# A nanobody against a cystatin domain-containing protein

A tryptophan in a loop is the most distinctive residue at this site on a cystatin domain-containing protein from Rhabditomorpha. The site also includes a valine-rich strand and turn, a glycine-rich N-terminus and a helix bearing charged side chains. The binder is a nanobody (VHH) of 126 residues. All structures and binding outcomes here are computed predictions, not measurements.

Target sequence: MVGGHTEQDPTKKEYTDFAWKAVKGINDQASNNGPYYYVPIKVVKATTQVVAGLSTNLEVLVGESTCKKGELQAHEISASNCQAKEGGSRALYKVNIWEKPWENFEQFNVEKIRDVAANEQI

Starting binder: EVQLVESGGGLVQAGDSLRLSCTASGRTGSSALMAWFRQAPGKEREFVSVIRWSDGNSDYADSVRGRFSISADSAKNTVYLQMNSLKPEDTAVYYCAVFILDYDDEDEPPTWYAHWGQGTQVTVSS

A model of the two together, with the target as the first chain:
């Protein structure tokens, strides 16, 4: 058996950076066809596993932002220009990142876990 | 400025065991990945095994799983590859590598830096 998942501090910058990279894939999903981009609000959980490289699993709270599709491209949004709107829709996503540092390889997979109510503490 | 020195290679018979060592000088950090690769004549370098300093979490290529074992001694800054039940197909130059994630630049995404050893020859005769 390869090594198991190791709990990590979800507030580390590397996980926030992964969340911003992943949100492009989240916004590209057909089910996310609303007029505003989702952005990361919070990395809720982070675990890592050594598997012919490094596998990082995040649970990321995302939320509808103030940034309209059609006014910005998905790759142009960042923490500096795009913020979650108050009262907007929110969702929890599973994000997996597999890295092979010796190849500069990075593969993202994203999957919606559930919607999150506006007043839910998470 | 991390330097890696491999040792323990040699000529052995099929079925024998060898233990390779890789000693790191300089700071690697607790989240570094230490790995072994090998390159047989005329082939590309291939992954063999990886271990994380911080927790000993490890994985192996399928071709060596169950025969090879990676371990770390953080007090000696050394990673070992125990190679059992060696086959002629294991003949290669074995390289140690370390992969370090650099967090120091707050304005840029973290990047992996790699340092490679010079390699140690393992030859398995039938």
């Amino acid at each position: 058996m390869v090594g198991g998942h190791t709990e990590q501090d979800p507030t580390k910058k590397e996980y926030t950076d992964f969340a911003w990279k992943a949100v492009k894939g989240i916004n590209d999903q057909a089910s996310n066809n609303g007029p505003y981009y989702y952005v990361p609000i919070k990395v809720v959980k982070a675990t890592t596993q050594v598997v012919a490289g490094l596998s990082t699993n995040l649970e990321v709270l995302v939320g509808e932002s103030t940034c309209k599709k059609g006014e910005l491209q998905a790759h142009e949004i960042s923490a500096s220009n795009c913020q979650a709107k108050e009262g907007g829709s929110r969702a929890l996503y599973k994000v997996n990142i597999w890295e092979k540092p010796w190849e500069n390889f990075e593969q993202f997979n994203v999957e919606k876990i559930r919607d999150v109510a506006a007043n839910e503490q998470i | 400025e991390v330097q890696l020195v491999e040792s323990g290679g040699g000529l052995v018979q099929a079925g024998d065991s060898l233990r390779l060592s890789c000693t790191a000088s300089g700071r690697t950090g607790s989240s570094a990945l230490m790995a072994w690769f090998r390159q047989a004549p005329g082939k590309e370098r291939e992954f063999v095994s990886v271990i994380r300093w911080s927790d000993g979490n490890s994985d192996y290529a399928d071709s060596v799983r169950g025969r090879f074992s990676i371990s770390a001694d953080s007090a000696k800054n050394t990673v070992y590859l125990q190679m059992n039940s060696l086959k002629p197909e294991d003949t290669a130059v074995y390289y140690c590598a370390v992969f370090i994630l650099d967090y120091d630049d707050e304005d840029e995404p973290p990047t992996w830096y790699a340092h490679w050893g010079q390699g140690t020859q393992v030859t398995v005769s039938s």

Residues are numbered sequentially along each chain, not by an antibody scheme, and every substitution is in the binder. At the outset, the binder's framework residues F37 and F47 lie against target W102. CDR2 surrounds target V50, while CDR3 reaches target P101, W102 and the helix at E14. The starting design is the first running best.

## 1. N57P/F99R

Were the binder to take on N57P/F99R, the predicted result would be a loss of binding. N57 in CDR2 rests on target G3 and V50 and hydrogen-bonds to the backbone of G4 and V50. F99 in CDR3 covers target P101 and W102.

The variant docks differently, with P57 against target T48 and R99 forming a salt bridge to target E106 near the like-charged K21. Proline cannot donate hydrogen bonds and arginine is a poor substitute for a nonpolar ring, so either change could be responsible.

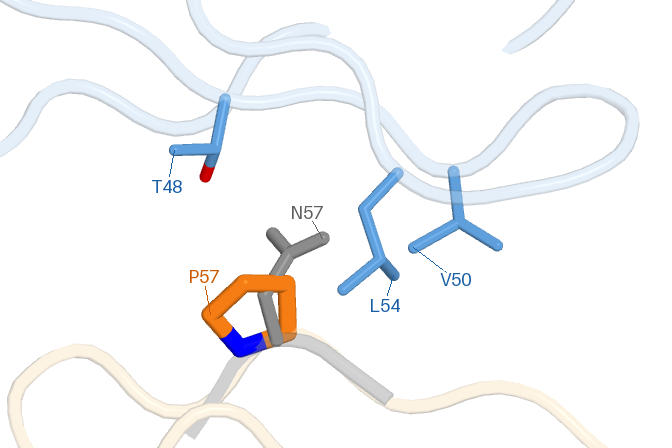
N57P near target T48, V50 and L54, with the old binder laid onto the new pose; old side chains are gray, new ones orange and target residues blue. Only one of the repeated predictions is pictured each time, with dashes for its possible hydrogen bonds; the text goes by what most predictions agree on, which may be fewer bonds.

## 2. L33V/V50Y

One would expect the L33V/V50Y variant to bind much more weakly than the running best. L33 in CDR1 only grazes target V50, L54 and P101, while the binder's own V50, in CDR2, sits against target V50. The variant has no reliable modelled pose. Tyrosine may be too large for this valine-to-valine contact, though the shortening at position 33 may also matter.

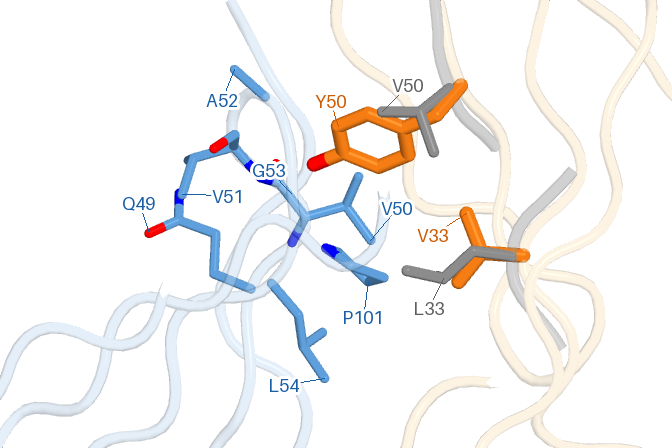
L33V/V50Y laid onto the earlier pose, near target V50, V51, A52, L54 and P101.

## 3. D55S/Y103N

The binder bearing D55S/Y103N is predicted to stick far less well than the running best. D55 in CDR2 hydrogen-bonds to target T6, and Y103 in CDR3 lies along target E14 and hydrogen-bonds to it. Both replacements are polar but shorter, and may fall short of these partners. With no dependable pose, their effects cannot be separated.

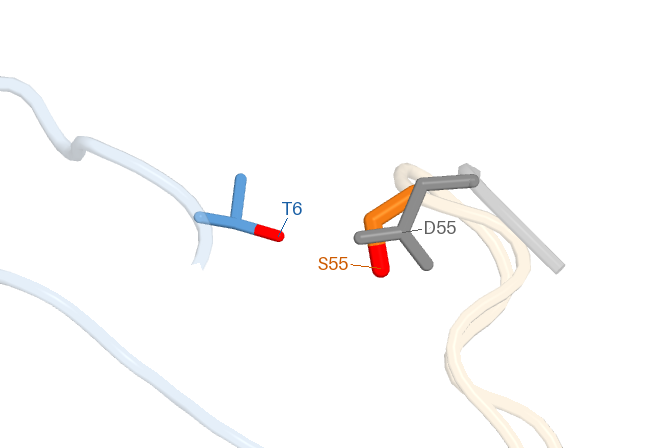
D55S beside target T6.

## 4. D59M

Here D59M is evaluated, and the result is a far looser predicted binder. D59 in CDR2 nestles against target V50 and V51 and hydrogen-bonds to the backbone of A52. Methionine might seem suited to the valines, but it cannot match a carboxylate as an acceptor for a backbone NH. The variant finds no convincing pose, which suggests that this polar anchor matters.

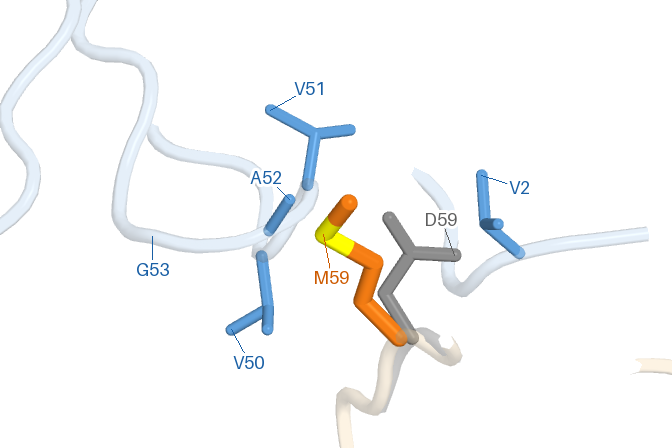
D59M laid onto the earlier pose, near target V50, V51 and A52.

## 5. R52L/S58A

The model estimates that R52L/S58A, both in CDR2, diminishes binding. R52 leans on target V50 and hydrogen-bonds to target T6 and T48. Leucine keeps only the nonpolar contact, while A58, like the serine before it, just brushes the target's N-terminus.

Nearby packing rearranges: binder L33 gains target P101, binder V50 trades target V50 for W102, and binder F47 loses target A52. The missing arginine hydrogen bonds are a plausible cause, although R52L is not tested alone.

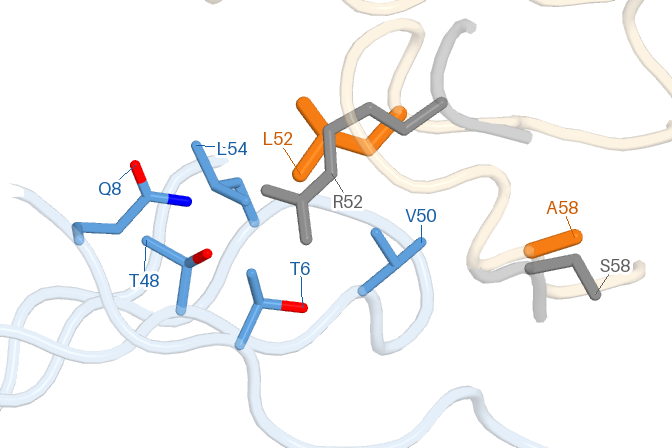
R52L/S58A near target T6, T48 and V50.

## 6. D59E/Y103K

With D59E/Y103K, the expected result is a loss of binding. E59 still lies against target V50 and V51 but no longer bonds to the A52 backbone, so the right charge on a longer side chain apparently does not suffice. K103 forms a salt bridge with target E14, yet also approaches the positive K12. Neither that bridge nor a new hydrogen bond from binder N57 to target T6 rescues the pair.

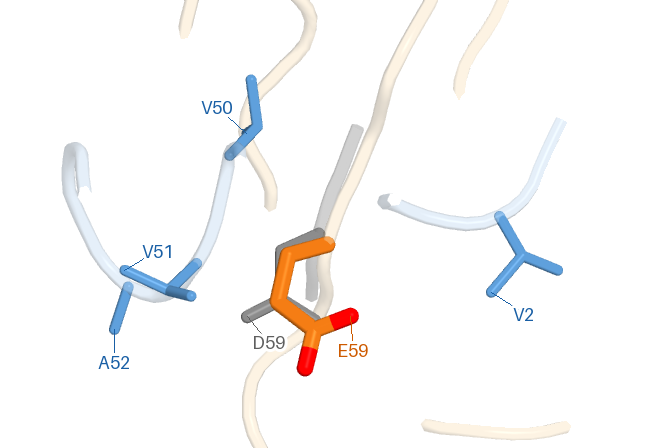
D59E near target V50, V51 and A52.

## 7. R52E/Y103Q

One would expect the R52E/Y103Q variant to bind more weakly than the running best. Q103 preserves the tyrosine's packing and hydrogen bond with target E14. E52, like leucine earlier, keeps contact with target V50 but loses the bonds to T6 and T48. The recurrence suggests that arginine's long reach and donor groups are useful here, though both tests include a second substitution.

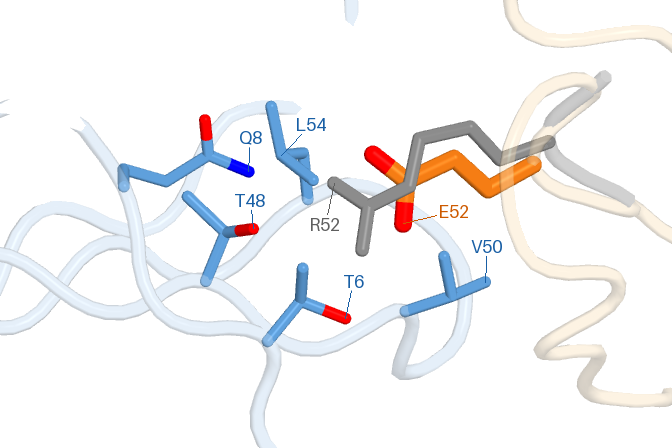
R52E near target T6, T48 and V50.

## 8. L33F

The binder bearing L33F is predicted to hold the target far less well than the running best. Leucine makes only glancing contact with target V50, L54 and P101, which might suggest room to fill. Yet phenylalanine leaves the complex without a trustworthy pose. The rigid ring may crowd the interface or disturb the binder's neighboring loops.

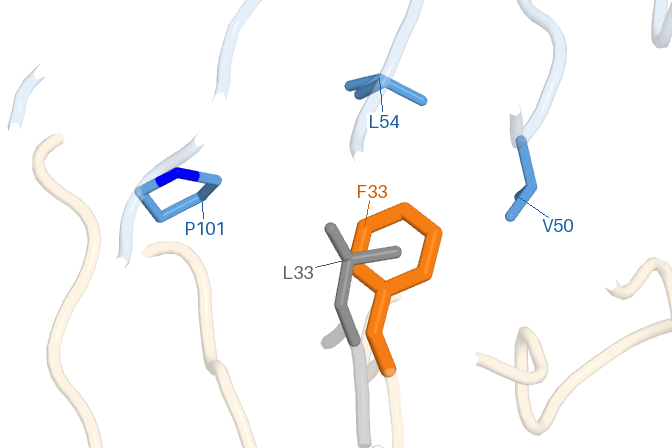
L33F near target V50, L54 and P101.

## 9. E108V/P110A

The pair under evaluation is E108V/P110A, in CDR3, and it gives a tighter predicted binder. Beforehand, E108 scarcely reaches target K13 and P110 rests on target E14. Afterwards, V108 hydrogen-bonds to K13 through its backbone, while A110 lightly touches target K13 and D17.

Removing the proline ring may let the loop settle against the helix, and removing a glutamate may ease repulsion within this acidic loop. Neither effect is isolated. Both substitutions are carried forward in the new running best.

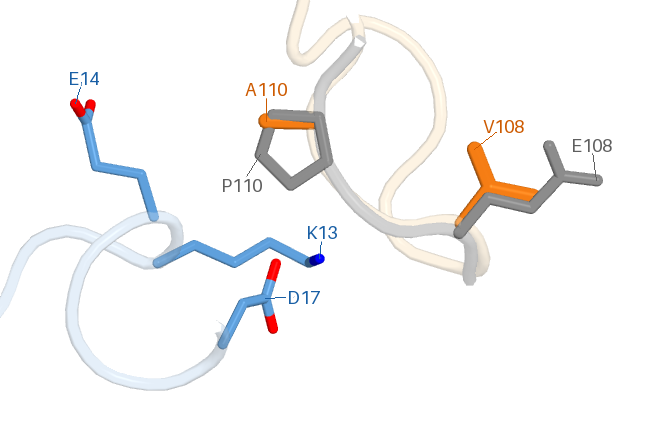
E108V/P110A near target K13, E14 and D17.

## 10. D59L

By the model's estimate, D59L sharply diminishes binding. In the running best, D59 contacts target V2, V50 and V51 and still bonds to the A52 backbone. Leucine resembles aspartate in shape but cannot accept a hydrogen bond, and no reliable pose emerges. Together with methionine and glutamate, it points to a need for a short, well-placed acceptor.

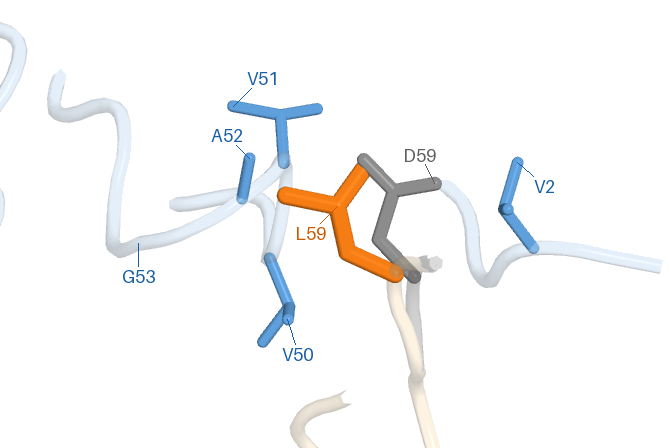
D59L laid onto the earlier pose, near target V2, V50, V51 and A52.

## 11. V50Y/W112F

Were the binder to adopt V50Y/W112F, the predicted result would be a large loss of binding. W112 in CDR3 spreads over target L54, E99 and P101 and hydrogen-bonds to E99. Phenylalanine is smaller and lacks the indole NH. However, tyrosine again replaces the binder valine that faces target V50, as in design 2, and again the pose is uncertain, so W112F cannot be singled out.

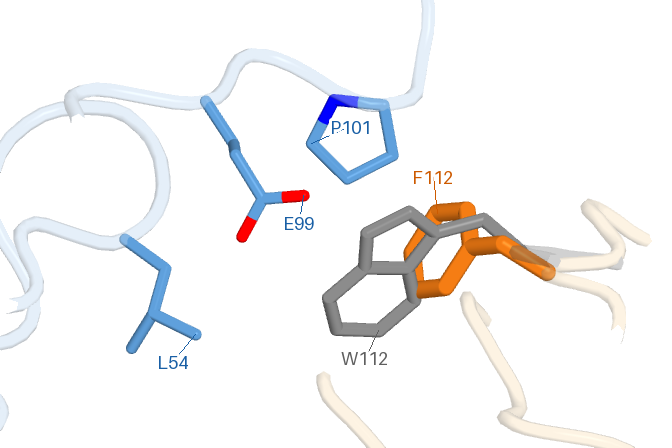
W112F laid onto the earlier pose, near target L54, E99 and P101.

## 12. D59W/W112H

The D59W/W112H variant would be expected to bind more weakly than the running best. The pose shifts, and W59 lies across target V50, V51 and A52 without the backbone hydrogen bond. H112 leaves the patch that tryptophan covers and merely skims target N104. Each position thus gives up a polar anchor, though the contacts do not explain why this loss is milder than that of D59M or D59L alone.

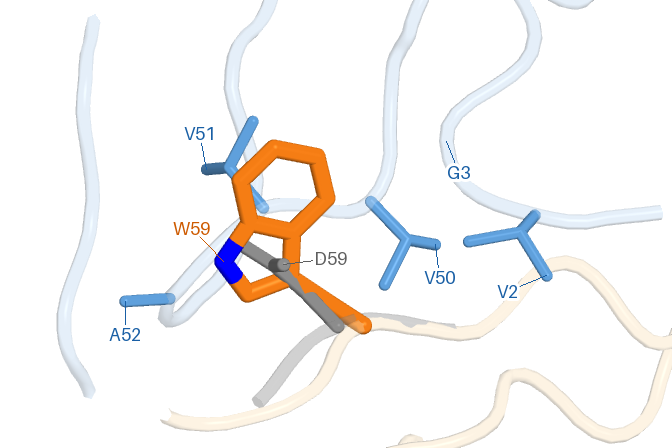
D59W near target V50, V51 and A52.

## 13. S58A/Y103T

The binder bearing S58A/Y103T is predicted to stick better than the running best. Where S58 only brushes the target's N-terminus, A58 makes a backbone-to-backbone hydrogen bond with target V2. T103 gives up the tyrosine's close contact with target K13 and E14, including the hydrogen bond to E14, but binder A110 now packs against that glutamate.

The aromatic ring at 103 is therefore dispensable in this setting. S58A also appears in design 5 without making the backbone bond, so its effect probably depends on context. Both substitutions join the running best.

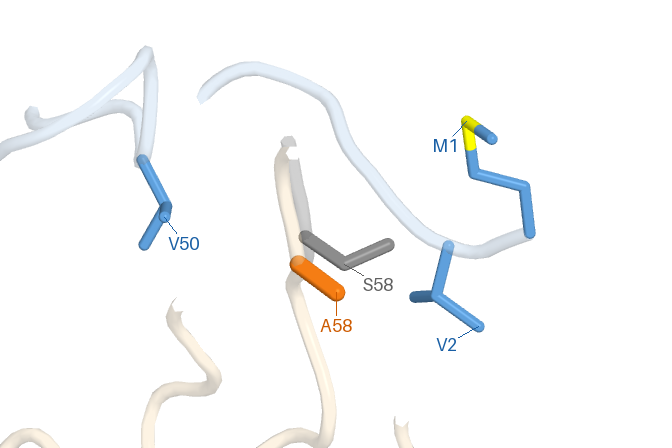
S58A near target M1, V2 and V50.

## 14. A114G

Evaluated on its own, A114G yields a tighter predicted binder. Neither alanine nor glycine at this CDR3 position touches the target consistently, and the only change in contacts is that binder D59 loses some packing against target A52. The contacts do not explain the gain, though glycine's flexibility might help the loop seat itself. A114G is carried forward.

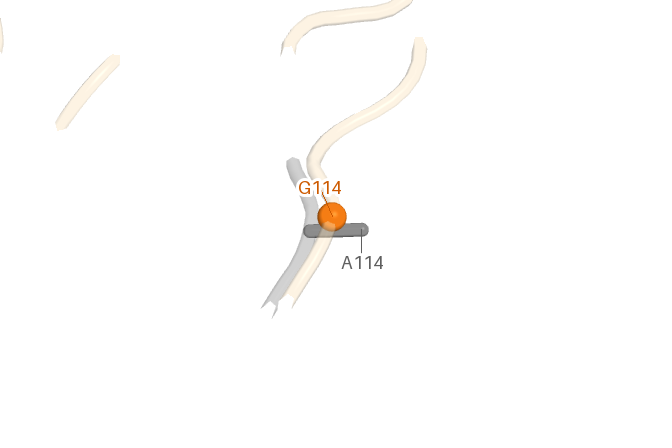
A114G, with no target residue close enough to be drawn.

## 15. W112R

The model estimates that W112R greatly diminishes binding. Arginine forms salt bridges with target E14 and E99, but forfeits the tryptophan's packing on L54, E99 and P101. The rest of CDR3 also suffers: binder L101 loses contact with target E14, and binder V108 and A110 lose their backbone hydrogen bonds to target K13 and D17. Complementary charge apparently cannot replace a broad ring that may also hold the loop in place.

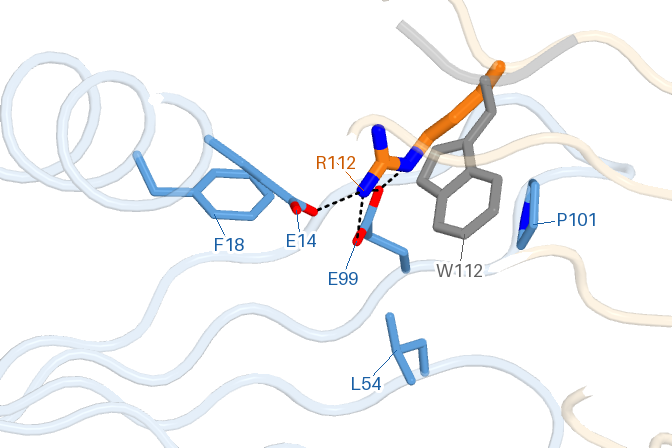
W112R near target E14, L54, E99 and P101.

## 16. A58T/T103D

Giving the binder A58T/T103D is predicted to bring a loss of binding. At this stage the backbone of A58 pairs with target G3, and T58 retains that bond. T103 only just touches the helix, whereas D103 puts a negative charge near target E14. Binder A110 loses both its packing on E14 and its backbone bond to target D17. Repulsion is a reasonable explanation, although A58T may contribute.

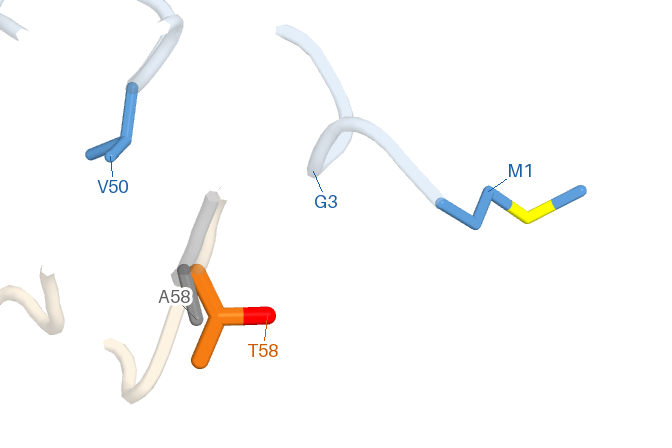
A58T near target M1, G3 and V50.

## The resulting binder

The overall best is design 14, which carries S58A/Y103T/E108V/P110A/A114G. It has a confidently modelled interface and is predicted to bind far better than the starting design.

Final binder: EVQLVESGGGLVQAGDSLRLSCTASGRTGSSALMAWFRQAPGKEREFVSVIRWSDGNADYADSVRGRFSISADSAKNTVYLQMNSLKPEDTAVYYCAVFILDTDDEDVPATWYGHWGQGTQVTVSS

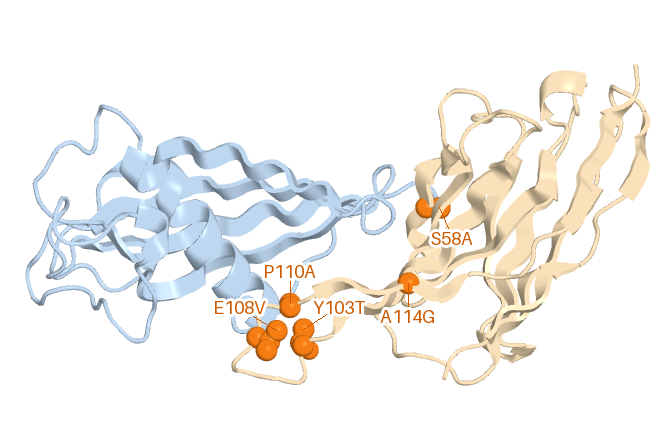
The whole final complex, with the target pale blue, the binder pale orange and side chains that differ from the start as orange spheres.

## What the target wants from a binder

The predictions favor aromatic cover for the target's loop at P101 and W102, supplied by binder F37, F47, F99 and W112. Tryptophan is especially suited to position 112, where it combines broad packing with a hydrogen bond to target E99.

Around target V50, they favor precisely placed polar groups in CDR2. Binder D59 offers a short acceptor to the target's A52 backbone, and R52 offers a long donor to target T6 and T48. Binder D55, N57 and the backbone of A58 secure the target's N-terminal segment.

Along the helix at target K13, E14 and D17, they favor binder L101 for packing and small residues at 103, 108 and 110, the latter two bonding through their backbones. These gains come from paired substitutions, while glycine at 114 helps on its own.

The clearest things to avoid are a nonpolar side chain at binder position 59, phenylalanine at 33 and arginine at 112. Paired substitutions also argue against tyrosine at 50, proline at 57 and a charge of either sign at 103. Here, a new salt bridge is not predicted to repay the loss of close packing or a well-placed hydrogen bond.